Mutating a nanobody against a Mucilaginibacter DUF1579 protein

The target is a DUF1579 domain-containing protein from Mucilaginibacter.

Target sequence: MIIKKKPKPNPELKKLDKLVGIWNVSGEVCGQVSYSWMEGGFFLVQYVDLEGAKGLEFIGYDEEKGVLRSHYFDDDGKVLEYTYKINETDHIVSIDMPGIKGDFNGKYSNNGNTISGNWHWKQNGEELGYKAIFTKVHLS

Starting nanobody, numbered sequentially rather than by an antibody scheme: QLQLVESGGGLVQAGGSMRLSCAASGTIDKLIIGWHRQAPGKQRELVAKIGQRSTYYDDSVKGRFTISRDNTKNTVYLQMNSLKVEDTAVYYCAAGQYLGPYELYWGQGTQVTVSS

This is the structural model for those sequences.
């Protein structure tokens, strides 16, 4: 029997480290999101609770496309796909699926403890969106 | 498929009050419900919306309009006080997550006309 070497997470996933923790969401919608690494470090798991709508999102690295890509599983049986673009100042999330195209354009502030931004998407010819502020809570 | 039916529109004099209702064919307790309006020659605009934990009002109606919900009746209300001629529009009820899903359900609208 040959024991295979353990694969390692893609270094691009380290850009997600600053998300780890619990964030209060305010603005046009209210709730909480939290992020934690799944065992092994290949997926950051986001738990979403916004206005009572709940879901889990698994954020990983798509080796074929070379992007941070996620799958979001909601409490109504839907699955959405997003891509992430994260750097020192920007928190950008994009969706491009049949019938929906949009993005979240967020900016980090307060030493990375605040994300301020807005969602915009187009659905059946209608422009939709909301503004939101994510504020990191203290870990105790 | 969720269906929404608006009611309560009509003609009212400036300074008056009116209550709109949005009756849903199914459960709305996990949905955000919004009232939008479209005046002649203008784009449709969000007026107010209500979620489980929050309400939102456009600045033009803040203090005059109140959105509320009764989840047991699957109904959302818009109480409109101190009405102005500029509030004249077709009012649409919409429901969904407002969080990025491409399915947002729309009613057919109810006319509100405010006369001076």
């Amino acid at each position: 029997m040959i024991i295979k070497k353990k694969p390692k997470p893609n270094p691009e996933l380290k850009k997600l480290d600053k998300l780890v923790g619990i964030w209060n969401v305010s603005g046009e919608v209210c709730g909480q999101v939290s992020y934690s690494w799944m065992e092994g470090g290949f997926f950051l798991v986001q738990y979403v609770d916004l206005e009572g709508a709940k879901g889990l999102e698994f954020i990983g690295y798509d080796e074929e496309k070379g992007v941070l890509r996620s799958h979001y599983f909601d409490d109504d049986g839907k699955v959405l796909e997003y891509t992430y673009k994260i750097n020192e100042t920007d928190h950008i999330v994009s969706i491009d699926m049949p019938g929906i195209k949009g993005d979240f354009n967020g900016k980090y502030s307060n030493n990375g403890n605040t994300i301020s931004g807005n969602w915009h998407w187009k659905q059946n010819g209608e422009e939709l969106g909301y503004k939101a502020i994510f504020t990191k809570v203290h870990l105790s | 498929q969720l269906q929404l039916v608006e009611s309560g529109g009509g003609l009212v004099q400036a300074g008056g009050s009116m209550r709109l209702s949005c009756a849903a064919s199914g459960t709305i307790d996990k949905l955000i419900i919004g009232w939008h309006r479209q005046a002649p020659g203008k784009q449709r605009e969000l007026v107010a919306k209500i979620g489980q934990r929050s309400t939102y009002y456009d600045d033009s109606v803040k203090g005059r309009f109140t959105i509320s919900r009764d989840n047991t009746k699957n109904t959302v209300y818009l109480q409109m006080n101190s009405l102005k001629v500029e509030d004249t529009a077709v009012y649409y009820c919409a429901a969904g997550q407002y969080l990025g899903p491409y399915e947002l359900y729309w009613g057919q609208g109810t006319q509100v006309t405010v006369s001076s």

Every structure and every effect on binding described here comes from a computational prediction of the complex, and none has been measured.

The first step makes three mutations in the nanobody's CDR3 loop: Tyr98Leu, Pro101Leu and Glu103Asp. The original residues only graze the target, Tyr98 at Trp121 and Tyr130, Pro101 at Ile100 and Trp121, and Glu103 at Gln123. The modelled interface deteriorates sharply. The variant cannot be placed reliably on the target, so there are no new contacts to interpret.

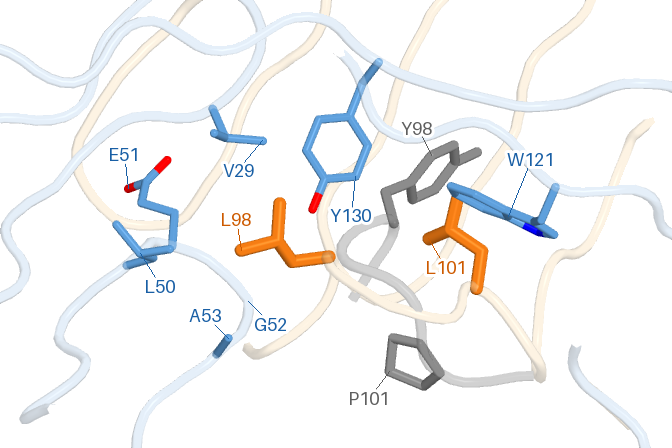
Tyr98Leu and Pro101Leu near target Trp121 and Tyr130, with old side chains in gray, new ones in orange and target residues in blue. These views use one predicted model apiece and draw its polar contacts as dashes; the description keeps to bonds found in a majority of the models.

Again from the starting design, the second step combines Lys30Phe, Leu99Met and Pro101Met. Lys30 in CDR1 forms a salt bridge with target Asp75, while Leu99 brushes target Ala53 and Tyr130 and Pro101 is just as loosely engaged. The result is a large predicted loss. No dependable complex emerges. Removing a charge pair is a plausible cause, but either methionine could share the blame.

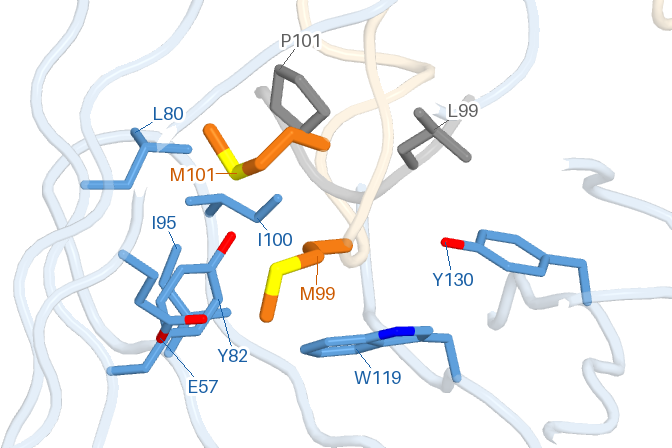
Leu99Met and Pro101Met with target Leu80, Tyr82, Ile95 and Trp119.

The third step pairs Pro101Val with Tyr102Gln, replacing the proline and a tyrosine that just reaches target Gln123. Predicted affinity decreases, and the pair is dropped. Val101 lies against target Ile95, Ile100, Gly102, Trp119 and Trp121, while Gln102 meets target Trp121 and Tyr130 and hydrogen-bonds through its backbone to the former. Binder Gln52 loses its packing against target Glu51, but the contacts do not readily explain the decline.

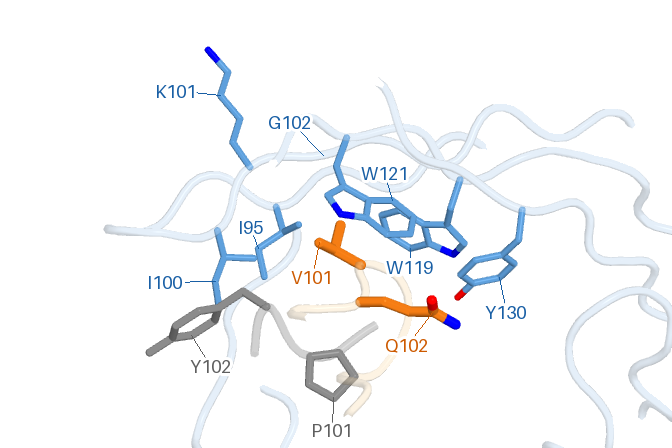
Pro101Val and Tyr102Gln near target Ile95, Trp119 and Trp121, with the old binder laid onto the new pose.

The fourth step applies Pro101Val alone, at the proline's light contact with target Ile100 and Trp121. This variant is expected to be a much weaker binder than the start. It has no reliable placement, so comparison with the third step suggests that Gln102 helps the loop accommodate a valine.

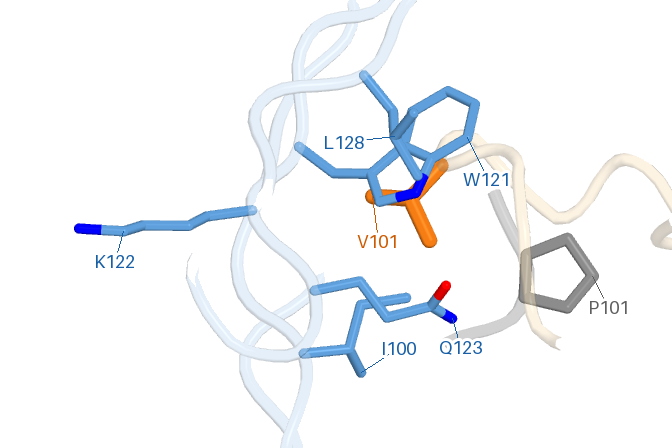
Pro101Val near target Ile100 and Trp121, with the variant laid onto the earlier design's pose.

Ser54Asp, Leu99Ile and Leu104Ile make up the fifth step. Ser54 in CDR2 touches target Cys30 and hydrogen-bonds to Glu51, Leu99 makes little contact, and Leu104 rests on target Leu128 with a backbone hydrogen bond to Gln123. Predicted affinity decreases steeply. The binding geometry is uncertain, though an aspartate beside target Glu51 might be repelled, and the isoleucines, which branch close to the backbone, might disturb CDR3.

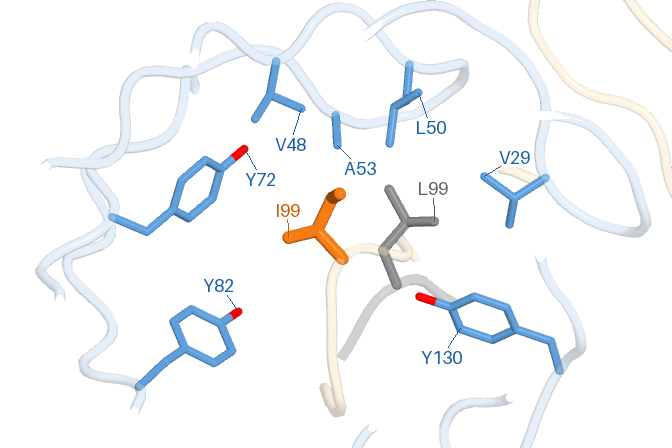
Leu99Ile among target Leu50, Ala53, Tyr72 and Tyr130.

The sixth step repeats Leu104Ile alongside Ile32Phe and Gly51Ser. Binder Ile32 sits against target Glu51, which binder Gly51 also skims. A large predicted loss follows, leaving the starting design as the running best. Two larger residues may crowd target Glu51, but there is no trustworthy structure to confirm this, and Ile104 remains a suspect.

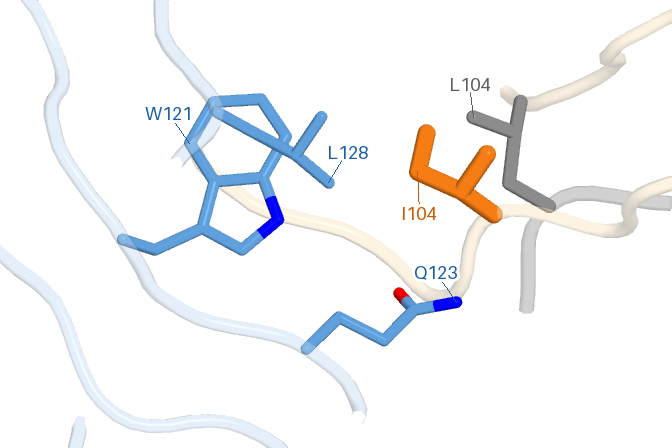
Leu104Ile beside target Trp121, Gln123 and Leu128.

The seventh step introduces Lys49Arg, Tyr56Phe and Tyr102Gln. In CDR2, Lys49 and Tyr56 both lean on target Glu28, the lysine forming a salt bridge, while Tyr102 has only its marginal contact with target Gln123. The modelled interface improves, and this becomes the running best. Arg49 keeps the salt bridge and adds a hydrogen bond to the backbone of target Gly129, and Phe56 keeps its contact without the hydroxyl. The Gln102 backbone bonds to target Trp121, binder Pro101 reaches target Gly102, and binder Trp106 bonds to target Gln123. A better-seated CDR3 may explain the gain, although no single mutation can be credited.

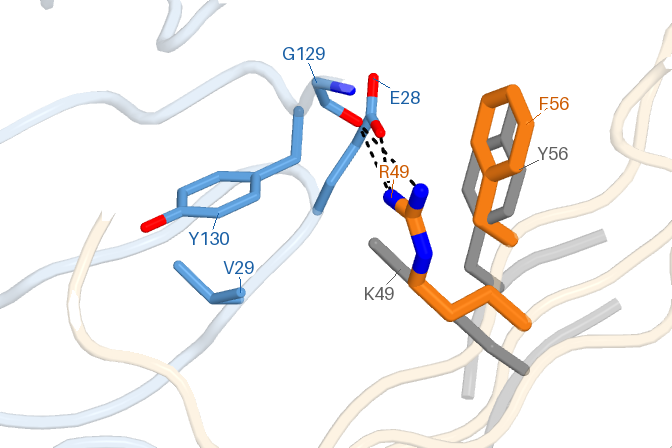
Lys49Arg and Tyr56Phe around target Glu28 and Gly129.

On this background, the eighth step makes Arg49Lys, Gln52Leu and Leu99Phe. Arg49 holds target Glu28 and Gly129, and Gln52 contacts target Glu51. Leu99 now lies against target Tyr72 and Asp74, its backbone bonded to Tyr82. Predicted affinity decreases greatly, and the mutations are discarded. Lys49 and Leu52 preserve most of their predecessors' contacts, apart from the Gly129 bond, whereas Phe99 retains only Tyr72. Framework Arg44 also parts from target Glu126. The ring may be too bulky for position 99, though its effect is not isolated.

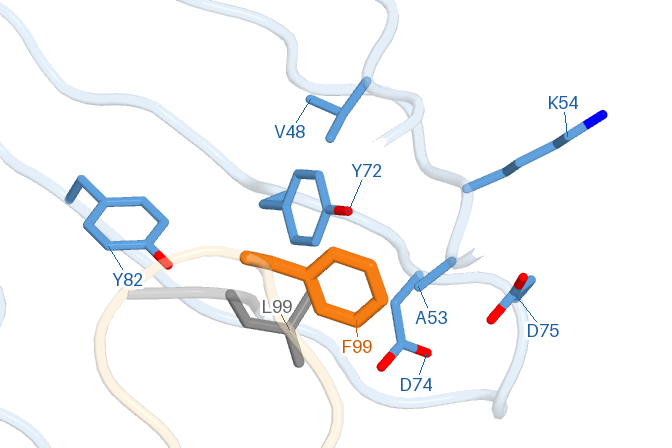
Leu99Phe near target Tyr72, Asp74 and Tyr82.

The ninth step brings Gln97Arg, Leu99Thr and Glu103Ile into CDR3. Gln97 touches target Ala53 and hydrogen-bonds to Asp75, Leu99 occupies the site just described, and Glu103 skirts target Gly99, Ile100 and Gln123. There is a predicted gain, and all three are carried forward. Arg97 forms a salt bridge with target Asp75 and touches Asp76, Thr99 meets target Leu80 while keeping the Tyr82 bond, and Ile103 settles on target Ile100. The hydrogen bonds from binder Arg49 to Gly129 and from Trp106 to Gln123 disappear. Better chemical matching probably outweighs these losses, with a positive charge facing two aspartates and a hydrophobic side chain facing an isoleucine.

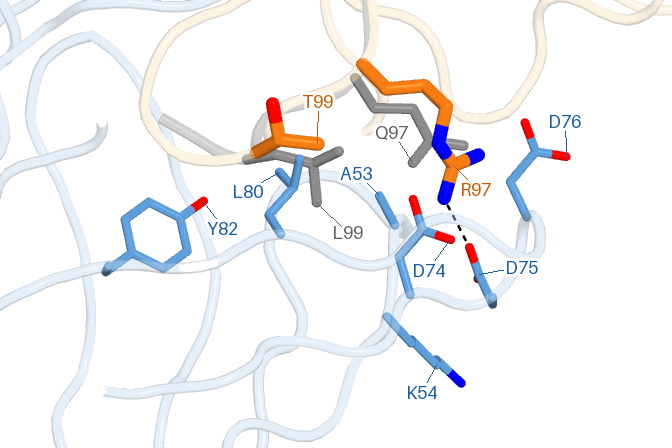
Leu99Thr and Gln97Arg with target Asp75, Asp76, Leu80 and Tyr82.

In the tenth step, Gly51Gln adds a side chain where the binder only skims target Glu51. The modelled interface deteriorates, so glycine stays. Gln51 contacts target Val29, Cys30 and Glu51 and bonds to the Cys30 backbone, but binder Arg53 loses its salbridge-forming contact with target Asp49, and binder Lys30 and Ile32 each lose some packing. The glutamine appears to win its contacts at the expense of its neighbors.

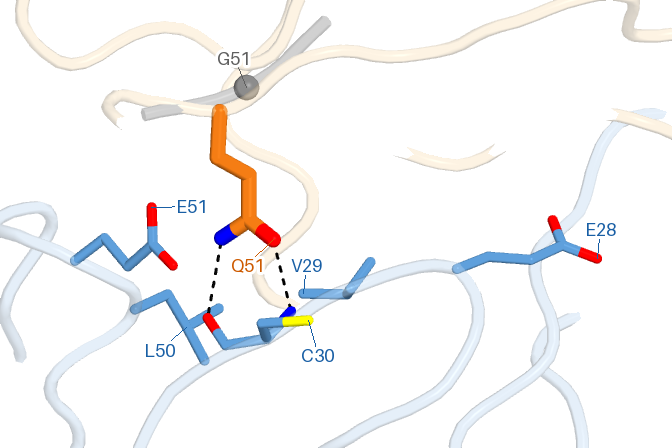
Gly51Gln beside target Val29, Cys30 and Glu51.

The eleventh step, Arg53Gln, replaces a residue that forms a salt bridge with target Asp49 and a backbone hydrogen bond to Glu51. Predicted affinity is essentially unchanged, and the running best keeps arginine. Gln53 preserves the backbone bond and touches target Cys30, suggesting that the charge pair contributes little or is offset by this packing.

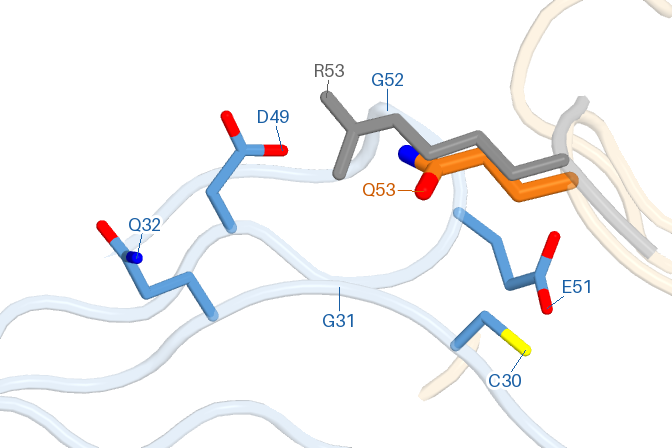
Arg53Gln near target Cys30, Asp49 and Glu51.

The twelfth step combines Gly100Pro and Gln102Tyr. The Gly100 backbone hydrogen-bonds to target Tyr130, while Gln102 both bonds to and lies against target Trp121. The predicted loss is large. No reliable complex is obtained. Proline restricts the backbone and lacks an amide hydrogen, which may disrupt the loop, but the return of tyrosine could also matter.

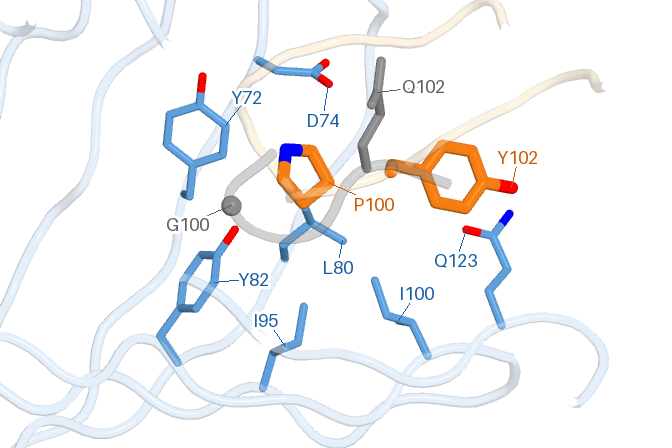
Gly100Pro and Gln102Tyr with target Tyr82, Ile95, Ile100 and Gln123.

The thirteenth step makes Pro101Val in the running best, where the proline lies among target Ile95, Ile100, Trp119 and Trp121. Predicted affinity increases, and valine is kept. Val101 contacts the same group except Ile100, and its backbone hydrogen-bonds to target Tyr82, plausibly using the amide hydrogen that proline lacks. Binder Arg97 also gains a salt bridge with target Asp76. The same mutation brought a large predicted loss in the fourth step, so its value depends on context, probably on how the surrounding loop is seated.

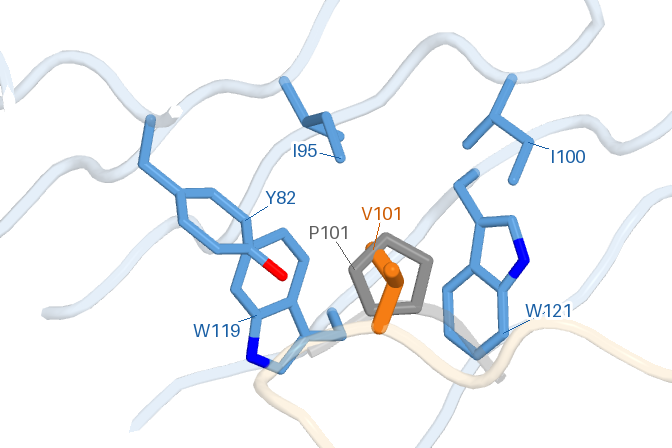
Pro101Val among target Tyr82, Ile95, Trp119 and Trp121.

The fourteenth step makes Arg49Lys, Thr99Arg and Gln102Tyr. Arg49 engages target Glu28 and, once again, Gly129. Thr99 contacts target Tyr72, Asp74, Leu80 and Tyr82, and Gln102 holds target Trp121. The variant is expected to be a far weaker binder and is set aside. Arg99 gains a salt bridge with target Asp74, but Tyr102 meets target Trp121 and Tyr130 without the backbone bond, Lys49 gives up Gly129, and binder Lys30 and Arg44 lose packing. The larger CDR3 side chains may shift the binder enough to outweigh the new charge pair.

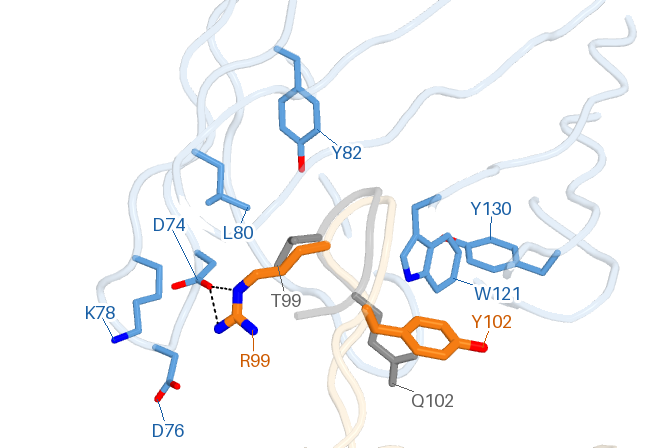
Thr99Arg and Gln102Tyr near target Asp74, Leu80, Trp121 and Tyr130.

Tyr98Trp and Gly100Pro form the fifteenth step. Tyr98 nestles against target Val29, Leu50, Glu51 and Tyr130, and the Gly100 backbone bonds to target Trp119 and Tyr130. The modelled interface deteriorates severely, and neither mutation is kept. Trp98 retains most of the tyrosine's contacts, but Pro100 loses the Trp119 bond and binder Val101 loses its bond to target Tyr82. This points toward the proline, although it is never tested alone.

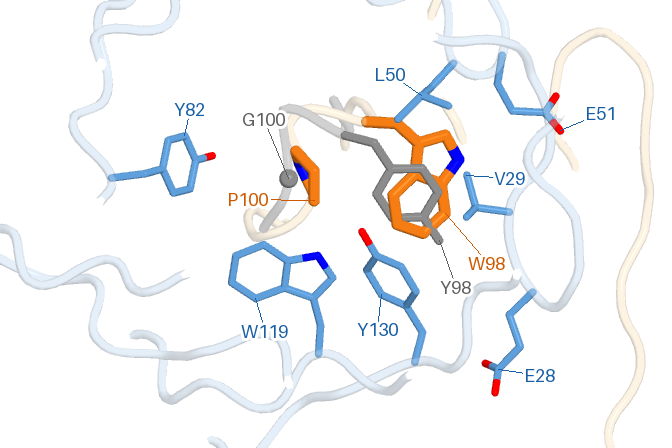
Tyr98Trp and Gly100Pro with target Val29, Leu50, Trp119 and Tyr130.

The sixteenth step pairs Thr99Leu with Val101Gly. Both existing residues bond through their backbones to target Tyr82, with Thr99 beside target Leu80 and Val101 against Ile95 and the two tryptophans. A large predicted loss leaves the running best unchanged. The variant's position on the target is uncertain, but glycine would remove hydrophobic packing and loosen the loop, while leucine may fit less well than threonine.

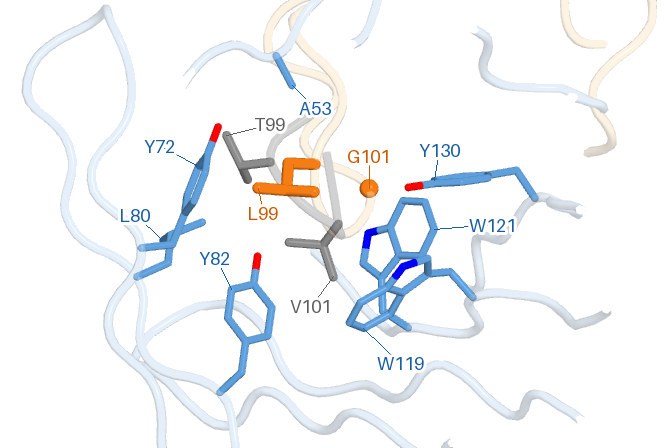
Thr99Leu and Val101Gly near target Tyr72, Tyr82, Trp119 and Trp121.

The seventeenth step makes Ile32Val and Arg49Lys. Ile32 rests on target Glu51, while Arg49 pairs with target Glu28 and bonds to the Gly129 backbone. This design is expected to be a stronger binder and becomes the running best. Val32 keeps the Glu51 contact and Lys49 the salt bridge. The Gly129 bond goes, as do binder Gln102's bond to target Trp121 and some packing by binder Tyr98 and Trp106, so the contacts do not explain the gain. They do suggest that neither hydrogen bond is essential, and that Lys49 alone is unlikely to account for the eighth and fourteenth outcomes.

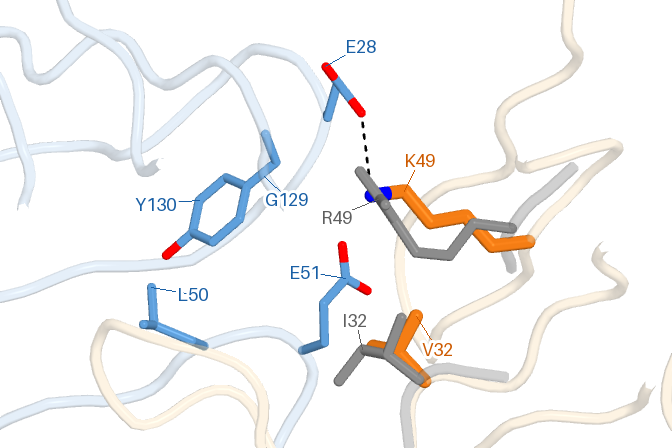
Arg49Lys and Ile32Val with target Glu28, Glu51 and Gly129.

This design is the best overall, with a large predicted gain over the start. It carries Ile32Val, Tyr56Phe, Gln97Arg, Leu99Thr, Pro101Val, Tyr102Gln and Glu103Ile.

Final sequence: QLQLVESGGGLVQAGGSMRLSCAASGTIDKLVIGWHRQAPGKQRELVAKIGQRSTFYDDSVKGRFTISRDNTKNTVYLQMNSLKVEDTAVYYCAAGRYTGVQILYWGQGTQVTVSS

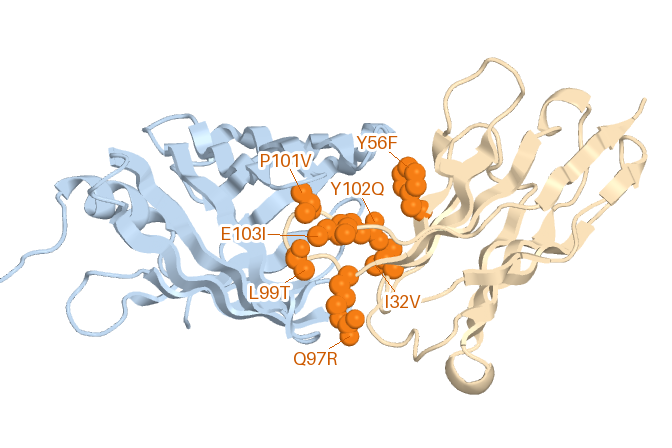
The final complex, with the target in pale blue, the binder in pale orange and the side chains that differ from the start as orange spheres.

The predictions favor a binder whose CDR3 fits closely against the aromatic and aliphatic residues of the target's strands. They favor an aromatic Tyr98 against target Val29, Leu50 and Tyr130, a compact Thr99 by target Tyr72 and Leu80, and a small hydrophobic Val101 against target Ile95, Trp119 and Trp121. With glycine at 100, the backbone of binder residues 99 to 101 hydrogen-bonds to target Tyr82, Trp119 and Tyr130. Glutamine appears preferable to tyrosine at binder position 102, and hydrophobic Ile103 and Leu104 cover target Leu80, Ile100 and Leu128.

Around this core, the predictions favor positive side chains facing the target's acids: Lys30 at Asp75, Arg97 at Asp75 and Asp76, and Lys49 or Arg49 at Glu28, which binder Phe56 also touches. Binder Val32 and residues 52 to 54 hold target Glu51, with either arginine or glutamine tolerated at 53. The predictions disfavor glutamine in place of binder Gly51 and, on evidence from combined mutations only, large side chains at 32 or 99, proline at 100, glycine at 101 and an acid at 54. They favor Val101 only once other mutations are in place, so a substitution rejected in one background can be worth trying in another.